The target is a TraR/DksA family transcriptional regulator from Actinomycetes; the sequence shown may be one domain of it.

Target sequence: MAAPPPGAGPGIEPGVGPPLESEVPLGAELAARRDDAVAAVDAGERDFGRLVEAARSVSTDDEHDPEGVGLAVERALVVAALERARERVARLDDALARLADGTYGRCDTCGGQIGADRLRALPATTTCIGCASAMGRRSLGG

Starting nanobody, numbered sequentially from its first residue: DVQLQASGGGSVQAGGSLRLSCVASQNILSFIFMGWYRQVPGSQRERVALIVHTSIRYAGSVEGRFTISRDNAKNSIYLQMNNLKPEDSAVYYCRALSNGNYWGQGTQVTVSS

In silico complex, binder last:
Amino acid sequence: MAAPPPGAGPGIEPGVGPPLESEVPLGAELAARRDDAVAAVDAGERDFGRLVEAARSVSTDDEHDPEGVGLAVERALVVAALERARERVARLDDALARLADGTYGRCDTCGGQIGADRLRALPATTTCIGCASAMGRRSLGG
Amino acid sequence: DVQLQASGGGSVQAGGSLRLSCVASQNILSFIFMGWYRQVPGSQRERVALIVHTSIRYAGSVEGRFTISRDNAKNSIYLQMNNLKPEDSAVYYCRALSNGNYWGQGTQVTVSS
């Protein structure tokens, strides 16, 4: 049988997205970043557990115990880092779903294309720079 | 080197049901995502249903009628297709992404009115 006709003209619309040579390396990169973020979650959970144990052994009865206050500050920093790592996992899962959907790189707000430089810097972003800037202005009571 | 075997297609009257299966040659937990696509001759393959970690997505035209699921012990994903319509007629393909982009050979679904 003859090979299929040469590629269709413009107007082939969404299904499986554009040529896929970039999809495999991009999927692998997003998955590797996700693995790193999961490892950071695991490390943060271990750090939190160590701080809980340390707080138990301090045995503080005094509101002005400097060691207890220092542990509380360290706990807050570890909790904040753990929250950030969990958020990264969630964003990377969404980016992988968008890649699988063929919608990766499309702005959630305007439907336009997110610029390549922005995706390189923020691989899991869902908004183009124009829409992200507009939301900032509106937030400030615009 | 990843092999995907899709099966379960056939002919059914409108309103009927079919269940598609896709068996992978290796542990499906190692894949970045898996899913089902379908194609009518002369058209691009279109996404039907996807699993990405714990996230599941459906095409709007099948939501509420089709259900994707997986069985990790059998290295398989499934597509339960209920309330089938003639416009669901197509060749259905399973897909996996990992270190490569892998497709099954397809299974024909034909829905008659």

Every structure and every binding effect below is computed, not measured, and any of them could be wrong.

## Design 1: leucine 97 to alanine

The first parent is the starting nanobody. The substitution is leucine 97 to alanine, in the third binding loop (CDR3). In the parent, Leu97 lies against the target's Val24, one hydrophobic side chain on another.

The substitution is predicted to be very harmful, and the parent is kept. The model no longer places the nanobody on the target with any confidence, so no new contacts can be read. Alanine is also hydrophobic but much smaller, and the likely reason is that too little side chain remains to cover Val24.

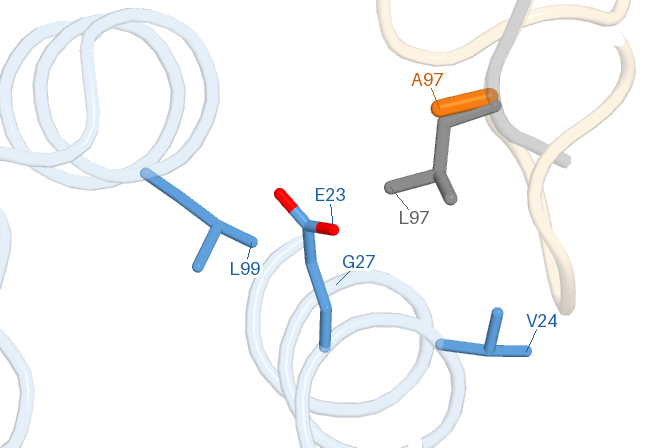
Leucine 97 to alanine on the parent's pose, with the old side chain in gray, the new one in orange and the target's Glu23, Val24, Gly27 and Leu99 in blue. Throughout, dashed lines are the polar contacts of just the one model drawn; the text follows the consensus of the predictions, so the two can differ.

## Design 2: valine 52 to glycine

This substitution is in the second binding loop (CDR2). The parent's Val52 sits against the target's Leu96 and Ala97, a hydrophobic stretch of helix.

The predicted effect is strongly negative, so the parent stays. Again the model gives no dependable placement. Glycine has no side chain, which removes the hydrophobic contact entirely and probably also leaves the loop more flexible.

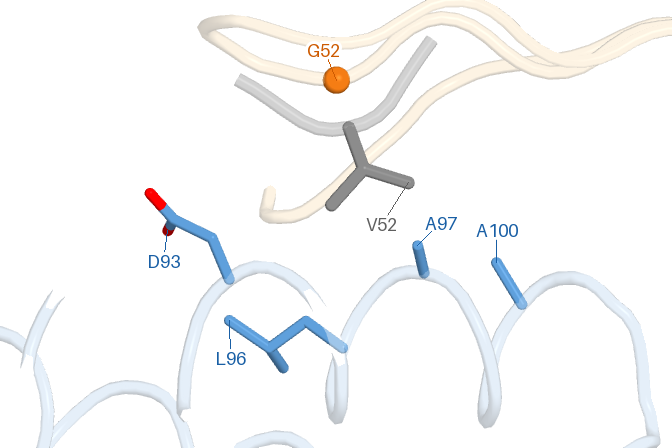
Valine 52 to glycine on the parent's pose, with the target's Asp93, Leu96, Ala97 and Ala100.

## Design 3: valine 52 to alanine, glycine 100 to methionine

Two substitutions come together here. Val52 covers the target's Leu96 and Ala97, as before, while Gly100, in CDR3, only grazes the target's Val24.

The pair is expected to be a much weaker binder than the parent, which is retained. No reliable pose is available to show where either new residue goes. Alanine shortens the side chain at 52 and methionine adds a long one at 100; either could be at fault, and this design cannot separate them.

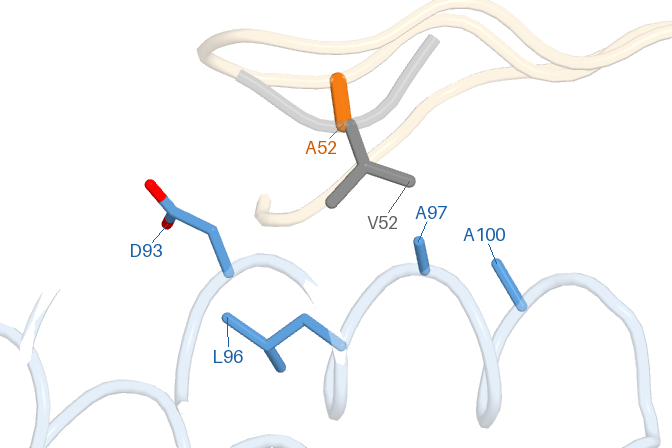
Valine 52 to alanine on the parent's pose, with the target's Asp93, Leu96, Ala97 and Ala100.

## Design 4: serine 55 to proline, glycine 100 to proline

Both substitutions bring in proline, one in CDR2 and one in CDR3. Ser55 has no steady contact with the target, and Gly100 has only its slight touch on Val24.

The pair is computed to be highly unfavorable, and the parent remains in place. With so little contact to lose and no trustworthy new pose, the interface does not explain the size of the effect. Proline restricts the backbone, so a change in the shape of one or both loops is a reasonable guess.

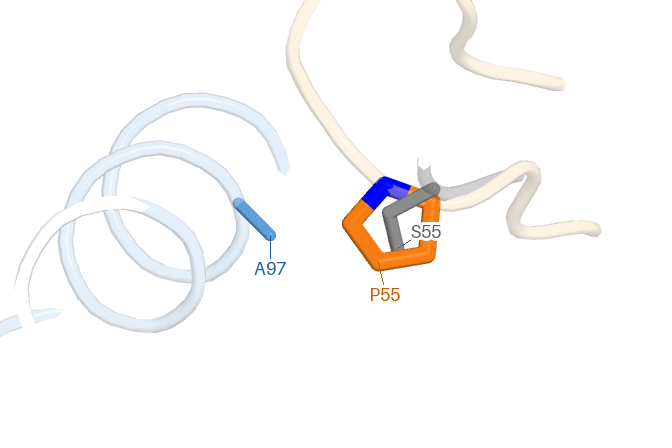
Serine 55 to proline on the parent's pose, with the target's Ala97.

## Design 5: valine 52 to alanine, asparagine 99 to leucine

Alanine at position 52 appears again, now with a different partner. Val52 makes its usual contact with the target's Leu96 and Ala97; Asn99, in CDR3, just reaches Val24.

This design, too, is predicted to be very harmful, and nothing is carried forward. The binding pose is lost to the model. A leucine beside Val24 might have been expected to add hydrophobic contact, but it does not rescue the design. The smaller side chain at 52 may contribute, though the two effects remain entangled.

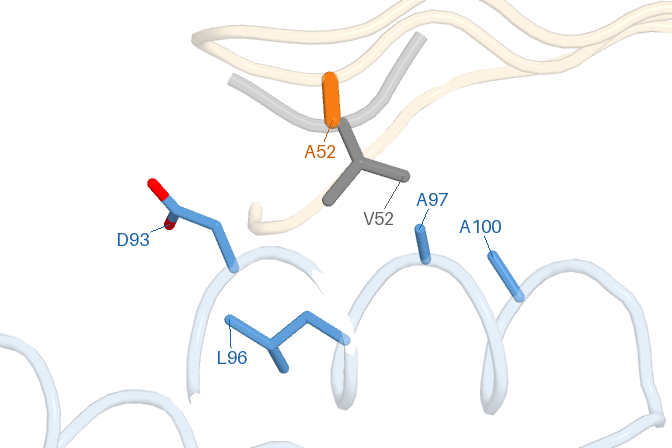
Valine 52 to alanine on the parent's pose, with the target's Asp93, Leu96, Ala97 and Ala100.

## Design 6: arginine 57 to asparagine

Arg57, in CDR2, forms salt bridges with the target's Asp94 and Asp101 and lies along Ala97. It also sits near the target's Arg98, a like charge that should count somewhat against it.

The substitution is expected to give a plainly weaker binder, and the parent is kept. The nanobody settles in a different pose, where Asn57 rests on the target's Leu77. Asparagine is polar but uncharged, so it cannot replace the salt bridges to the two aspartates, and their loss is the likely cause.

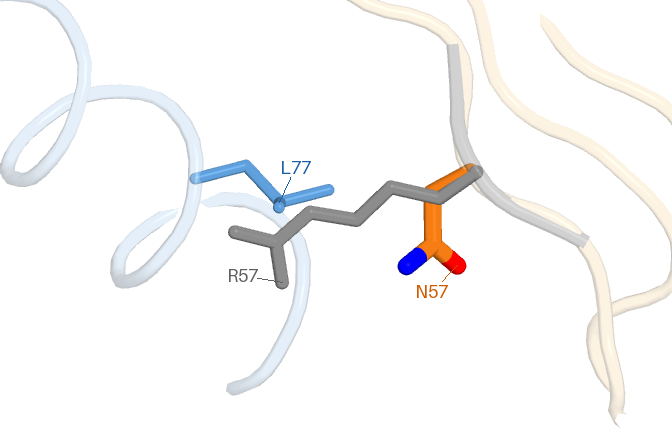
Arginine 57 to asparagine, with the old binder laid onto the new pose and the target's Leu77 shown.

## Design 7: phenylalanine 33 to glutamine, valine 52 to leucine

Phe33, in CDR1, covers the target's Ala100. Val52 covers Leu96 and Ala97. The first substitution trades an aromatic ring for a polar side chain; the second keeps the hydrophobic character but adds size.

The predicted effect is strongly negative, and the parent stands. No confident placement survives. Polar glutamine is poorly suited to the hydrophobic surface of Ala100, which may be the cause, but the larger leucine cannot be cleared.

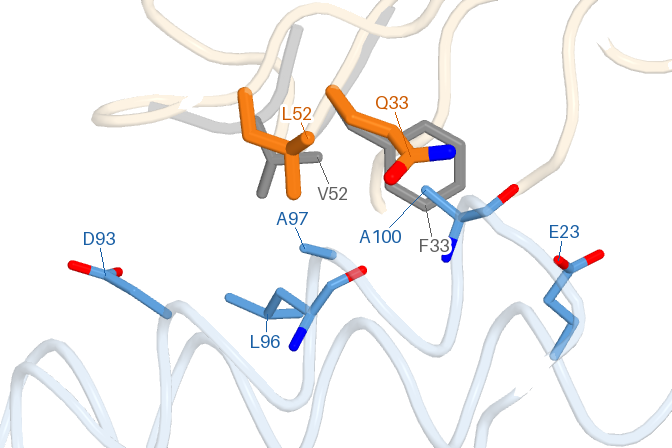
Phenylalanine 33 to glutamine and valine 52 to leucine on the parent's pose, with the target's Glu23, Asp93, Leu96, Ala97 and Ala100.

## Design 8: leucine 50 to aspartate, asparagine 99 to tyrosine

Leu50, in CDR2, sits on the target's Ala100, next to where Phe33 also makes contact. Asn99 has only its light touch on Val24.

Together these substitutions are computed to be very unfavorable, and the parent is unchanged. The model cannot settle on a pose. Aspartate puts a negative charge where a hydrophobic side chain met alanine, on a target surface that already carries several acids. That is a plausible reason, though tyrosine 99 may share the blame.

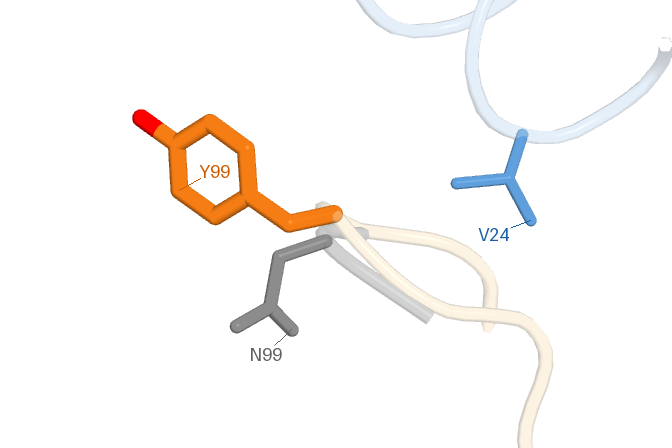
Asparagine 99 to tyrosine on the parent's pose, with the target's Val24.

## Design 9: serine 98 to aspartate, asparagine 101 to threonine

Both positions are in CDR3 at the edge of the contact. Ser98 lightly touches the target's Val24, and Asn101 lightly touches Leu20, Glu23 and Val24.

The pair is predicted to be harmful, plainly though not among the most severe cases, and the parent is retained. The pose shifts. Asp98 keeps the faint contact with Val24, while Thr101 keeps only Val24 and loses Leu20 and Glu23. An added negative charge in the neighborhood of Glu23 may be unwelcome, but the contacts are too slight to settle the matter.

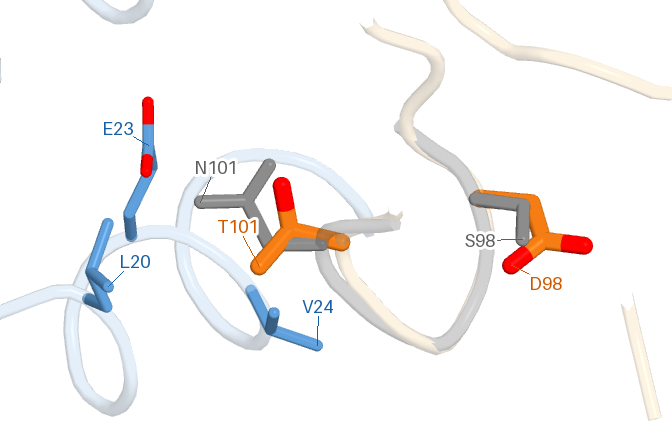
Serine 98 to aspartate and asparagine 101 to threonine, with the target's Leu20, Glu23 and Val24.

## Design 10: phenylalanine 33 to isoleucine, serine 55 to lysine

Phe33 again covers the target's Ala100, and Ser55 again has no steady contact. This time the residue at 33 stays hydrophobic but loses its aromatic ring, while position 55 gains a positive charge.

The design is expected to be a far weaker binder, so neither substitution is kept. There is no credible pose from which to read contacts. Isoleucine has less surface than phenylalanine to lay over Ala100, which may matter; the effect of lysine 55 cannot be told apart from it.

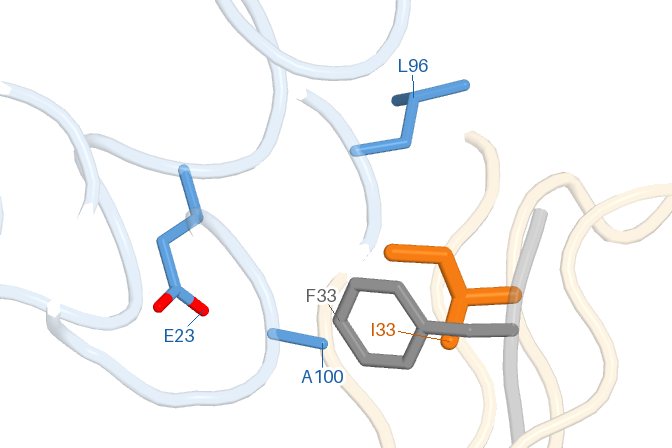
Phenylalanine 33 to isoleucine, with the target's Glu23, Leu96 and Ala100.

## Design 11: leucine 97 to phenylalanine

Position 97 returns, with a larger side chain in place of a smaller one. The parent's Leu97 touches the target's Val24.

The substitution is predicted to be clearly helpful, and phenylalanine 97 is carried forward in a new parent. With a shift in pose, Phe97 reaches Glu23, Val24, Gly27 and Leu99 on the target. The nanobody's Arg47 loses its packing against Asp101 in exchange. The broad aromatic ring probably covers more of this largely hydrophobic patch than leucine could.

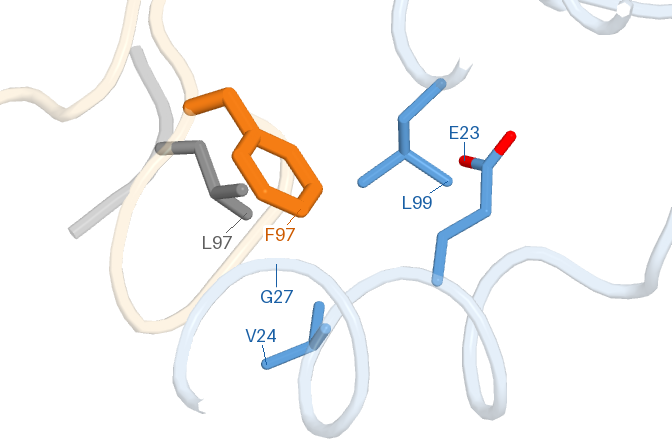
Leucine 97 to phenylalanine, with the target's Glu23, Val24, Gly27 and Leu99.

## Design 12: asparagine 101 to lysine

In the new parent, Asn101 lightly touches the target's Glu23 and Val24. Lysine brings a longer side chain and a positive charge close to that glutamate.

The predicted effect is strongly negative, and the parent with phenylalanine 97 stays. Yet Lys101 does form a salt bridge with Glu23 and packs against it, in a shifted pose. The contacts at this position therefore do not explain the result. The nanobody's Arg95 pairs with Glu23 in the starting design, so a second positive charge may add little there.

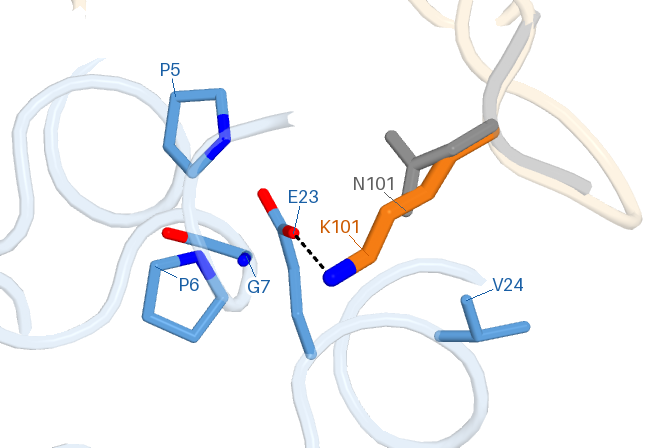
Asparagine 101 to lysine, with the old binder laid onto the new pose and the target's Pro5, Pro6, Gly7, Glu23 and Val24 shown.

## Design 13: valine 52 to glycine, phenylalanine 97 to glutamate

In the parent, Val52 touches the target's Asp93, Leu96 and Ala97, and Phe97 covers Glu23, Val24, Gly27 and Leu99. The substitutions remove one hydrophobic side chain and turn the other into an acid.

The pair is computed to be extremely unfavorable, and the parent is kept. The model finds no pose it can stand behind. Glutamate would bring a negative charge toward the target's own Glu23, while glycine 52 gives up its contact altogether; both probably hurt, in unknown proportion.

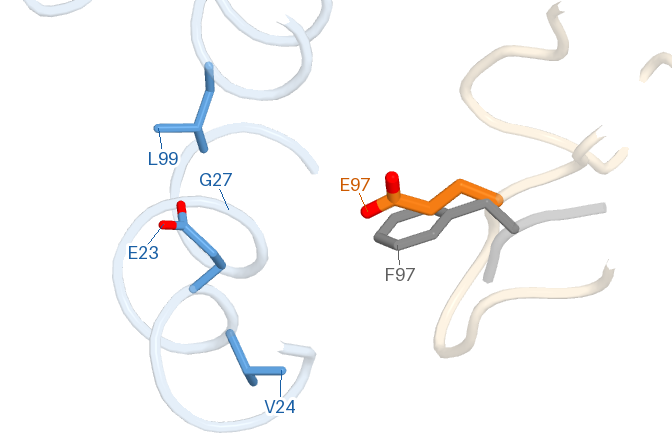
Phenylalanine 97 to glutamate, with the target's Glu23, Val24, Gly27 and Leu99.

## Design 14: valine 52 to tyrosine

Here position 52 changes alone, to a large aromatic residue with a hydroxyl group. Val52 starts from contact with the target's Asp93, Leu96 and Ala97.

The design is expected to be a much weaker binder than its parent, which remains. On paper the contacts look richer: Tyr52 keeps all three neighbors and adds a hydrogen bond to the backbone of Asp93. The pose shifts, however, and the likeliest reading is that the bulk of tyrosine does not fit well here.

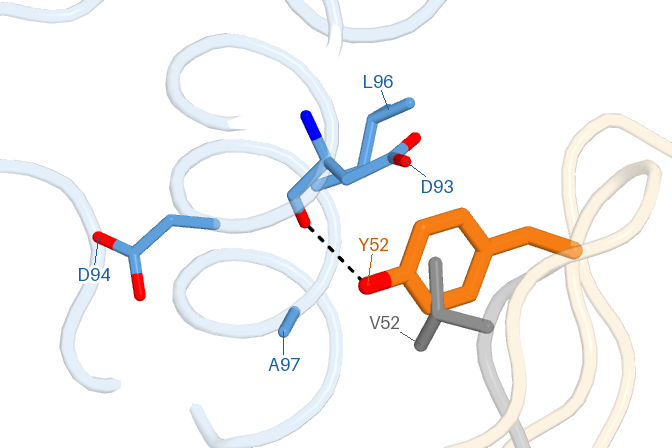
Valine 52 to tyrosine, with the target's Asp93, Asp94, Leu96 and Ala97.

## Design 15: phenylalanine 97 to glutamine

Phe97 covers the target's Glu23, Val24, Gly27 and Leu99. Glutamine is polar and has no ring.

The substitution is predicted to be very harmful, and phenylalanine 97 stays in the parent. In a shifted pose, Gln97 makes a hydrogen bond to the backbone of Glu23 but loses the packing on all four residues. Arg47 regains its packing on Asp101. Neither gain appears to make up for the lost hydrophobic cover.

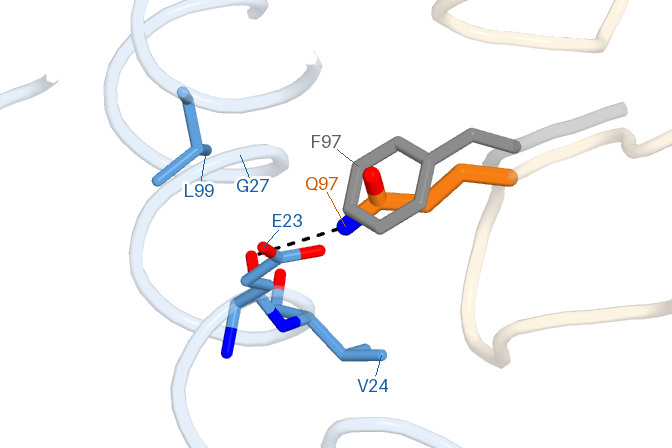
Phenylalanine 97 to glutamine, with the target's Glu23, Val24, Gly27 and Leu99.

## Design 16: isoleucine 32 to phenylalanine, arginine 57 to phenylalanine

Ile32, in CDR1, packs against the target's Ala31 and Leu96. Arg57 holds a salt bridge with Asp94 and lies on Asp94 and Ala97. Both become phenylalanine.

The predicted effect is strongly negative, and the parent is unchanged. The nanobody moves to a different pose, with Phe32 on the target's Asp47, Arg50 and Leu51, and Phe57 on Leu77, Ala80, Ala81 and Arg84. Phenylalanine cannot pair with Asp94, a likely part of the cause, but the share due to position 32 is unknown.

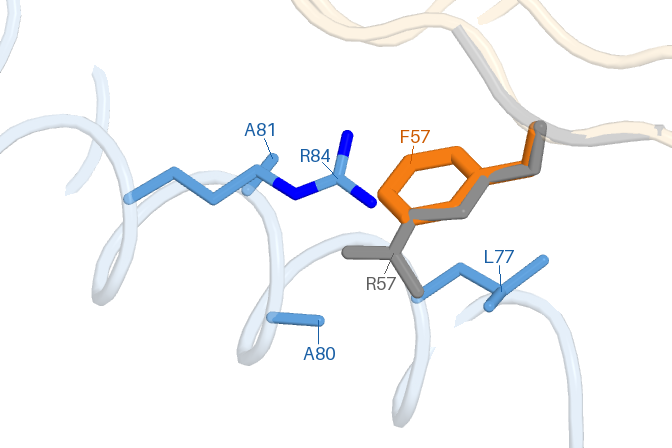
Arginine 57 to phenylalanine, with the old binder laid onto the new pose and the target's Leu77, Ala80, Ala81 and Arg84 shown.

## Design 17: leucine 29 to serine, histidine 53 to tyrosine

Leu29, in CDR1, has no steady contact with the target. His53, in CDR2, packs against the target's Arg34.

The pair is computed to be clearly favorable, and both substitutions are carried forward. After a shift in pose, Tyr53 packs on Arg34 and also on Leu96, while Ser29 still touches nothing steadily. The larger aromatic side chain at 53 is a likely contributor, but the two substitutions were never separated, so serine 29 may also play a part.

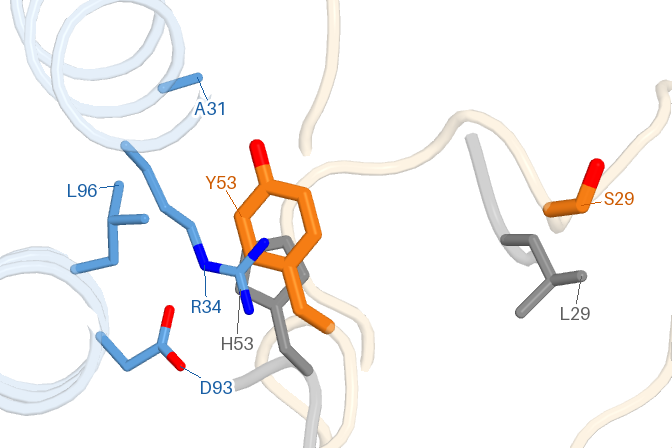
Leucine 29 to serine and histidine 53 to tyrosine, with the target's Ala31, Arg34, Asp93 and Leu96.

## The final design

The last parent is the best design overall. It differs from the starting nanobody by serine 29, tyrosine 53 and phenylalanine 97, and is predicted to be a far stronger binder, with moderate confidence in its interface.

Final sequence: DVQLQASGGGSVQAGGSLRLSCVASQNISSFIFMGWYRQVPGSQRERVALIVYTSIRYAGSVEGRFTISRDNAKNSIYLQMNNLKPEDSAVYYCRAFSNGNYWGQGTQVTVSS

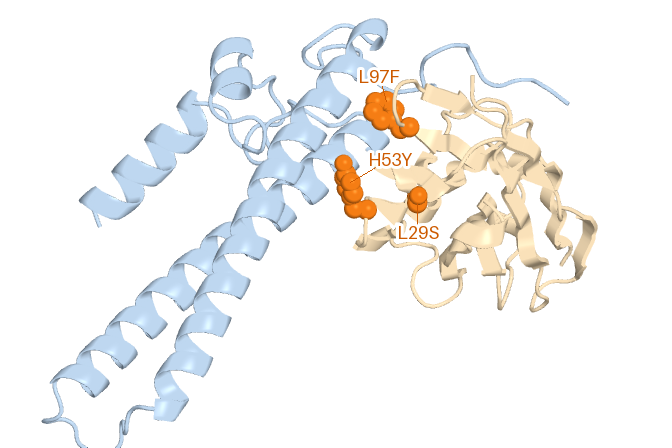
The whole final complex, with the target in pale blue, the nanobody in pale orange and the side chains that differ from the start as orange spheres.

## What this target wants from a binder

The predictions favor a hydrophobic center with charged contacts around it. Position 97 gives the clearest lesson: phenylalanine is preferred to leucine over the target's Val24 patch, while alanine and glutamine each do badly alone. Position 52 favors valine. Glycine and tyrosine both fail there alone, and alanine and leucine fail in pairs, so a modest hydrophobic side chain seems best.

Position 57 favors arginine, which can pair with the target's Asp94; uncharged asparagine is worse alone, and phenylalanine fails in a pair. Phenylalanine 33 and leucine 50, both against Ala100, are probably best left hydrophobic, though they were changed only in combination. Tyrosine at 53 looks promising over Arg34 and Leu96, with the same reservation. Arg47 and Arg95, which pair with Asp101 and Glu23, were never varied; their charges suit these acids.

The predictions advise against shrinking the central hydrophobic residues, placing polar or acidic groups among them, and counting on one new polar contact to repay a loss. Lysine 101 and tyrosine 52 both gain such contacts and still do far worse.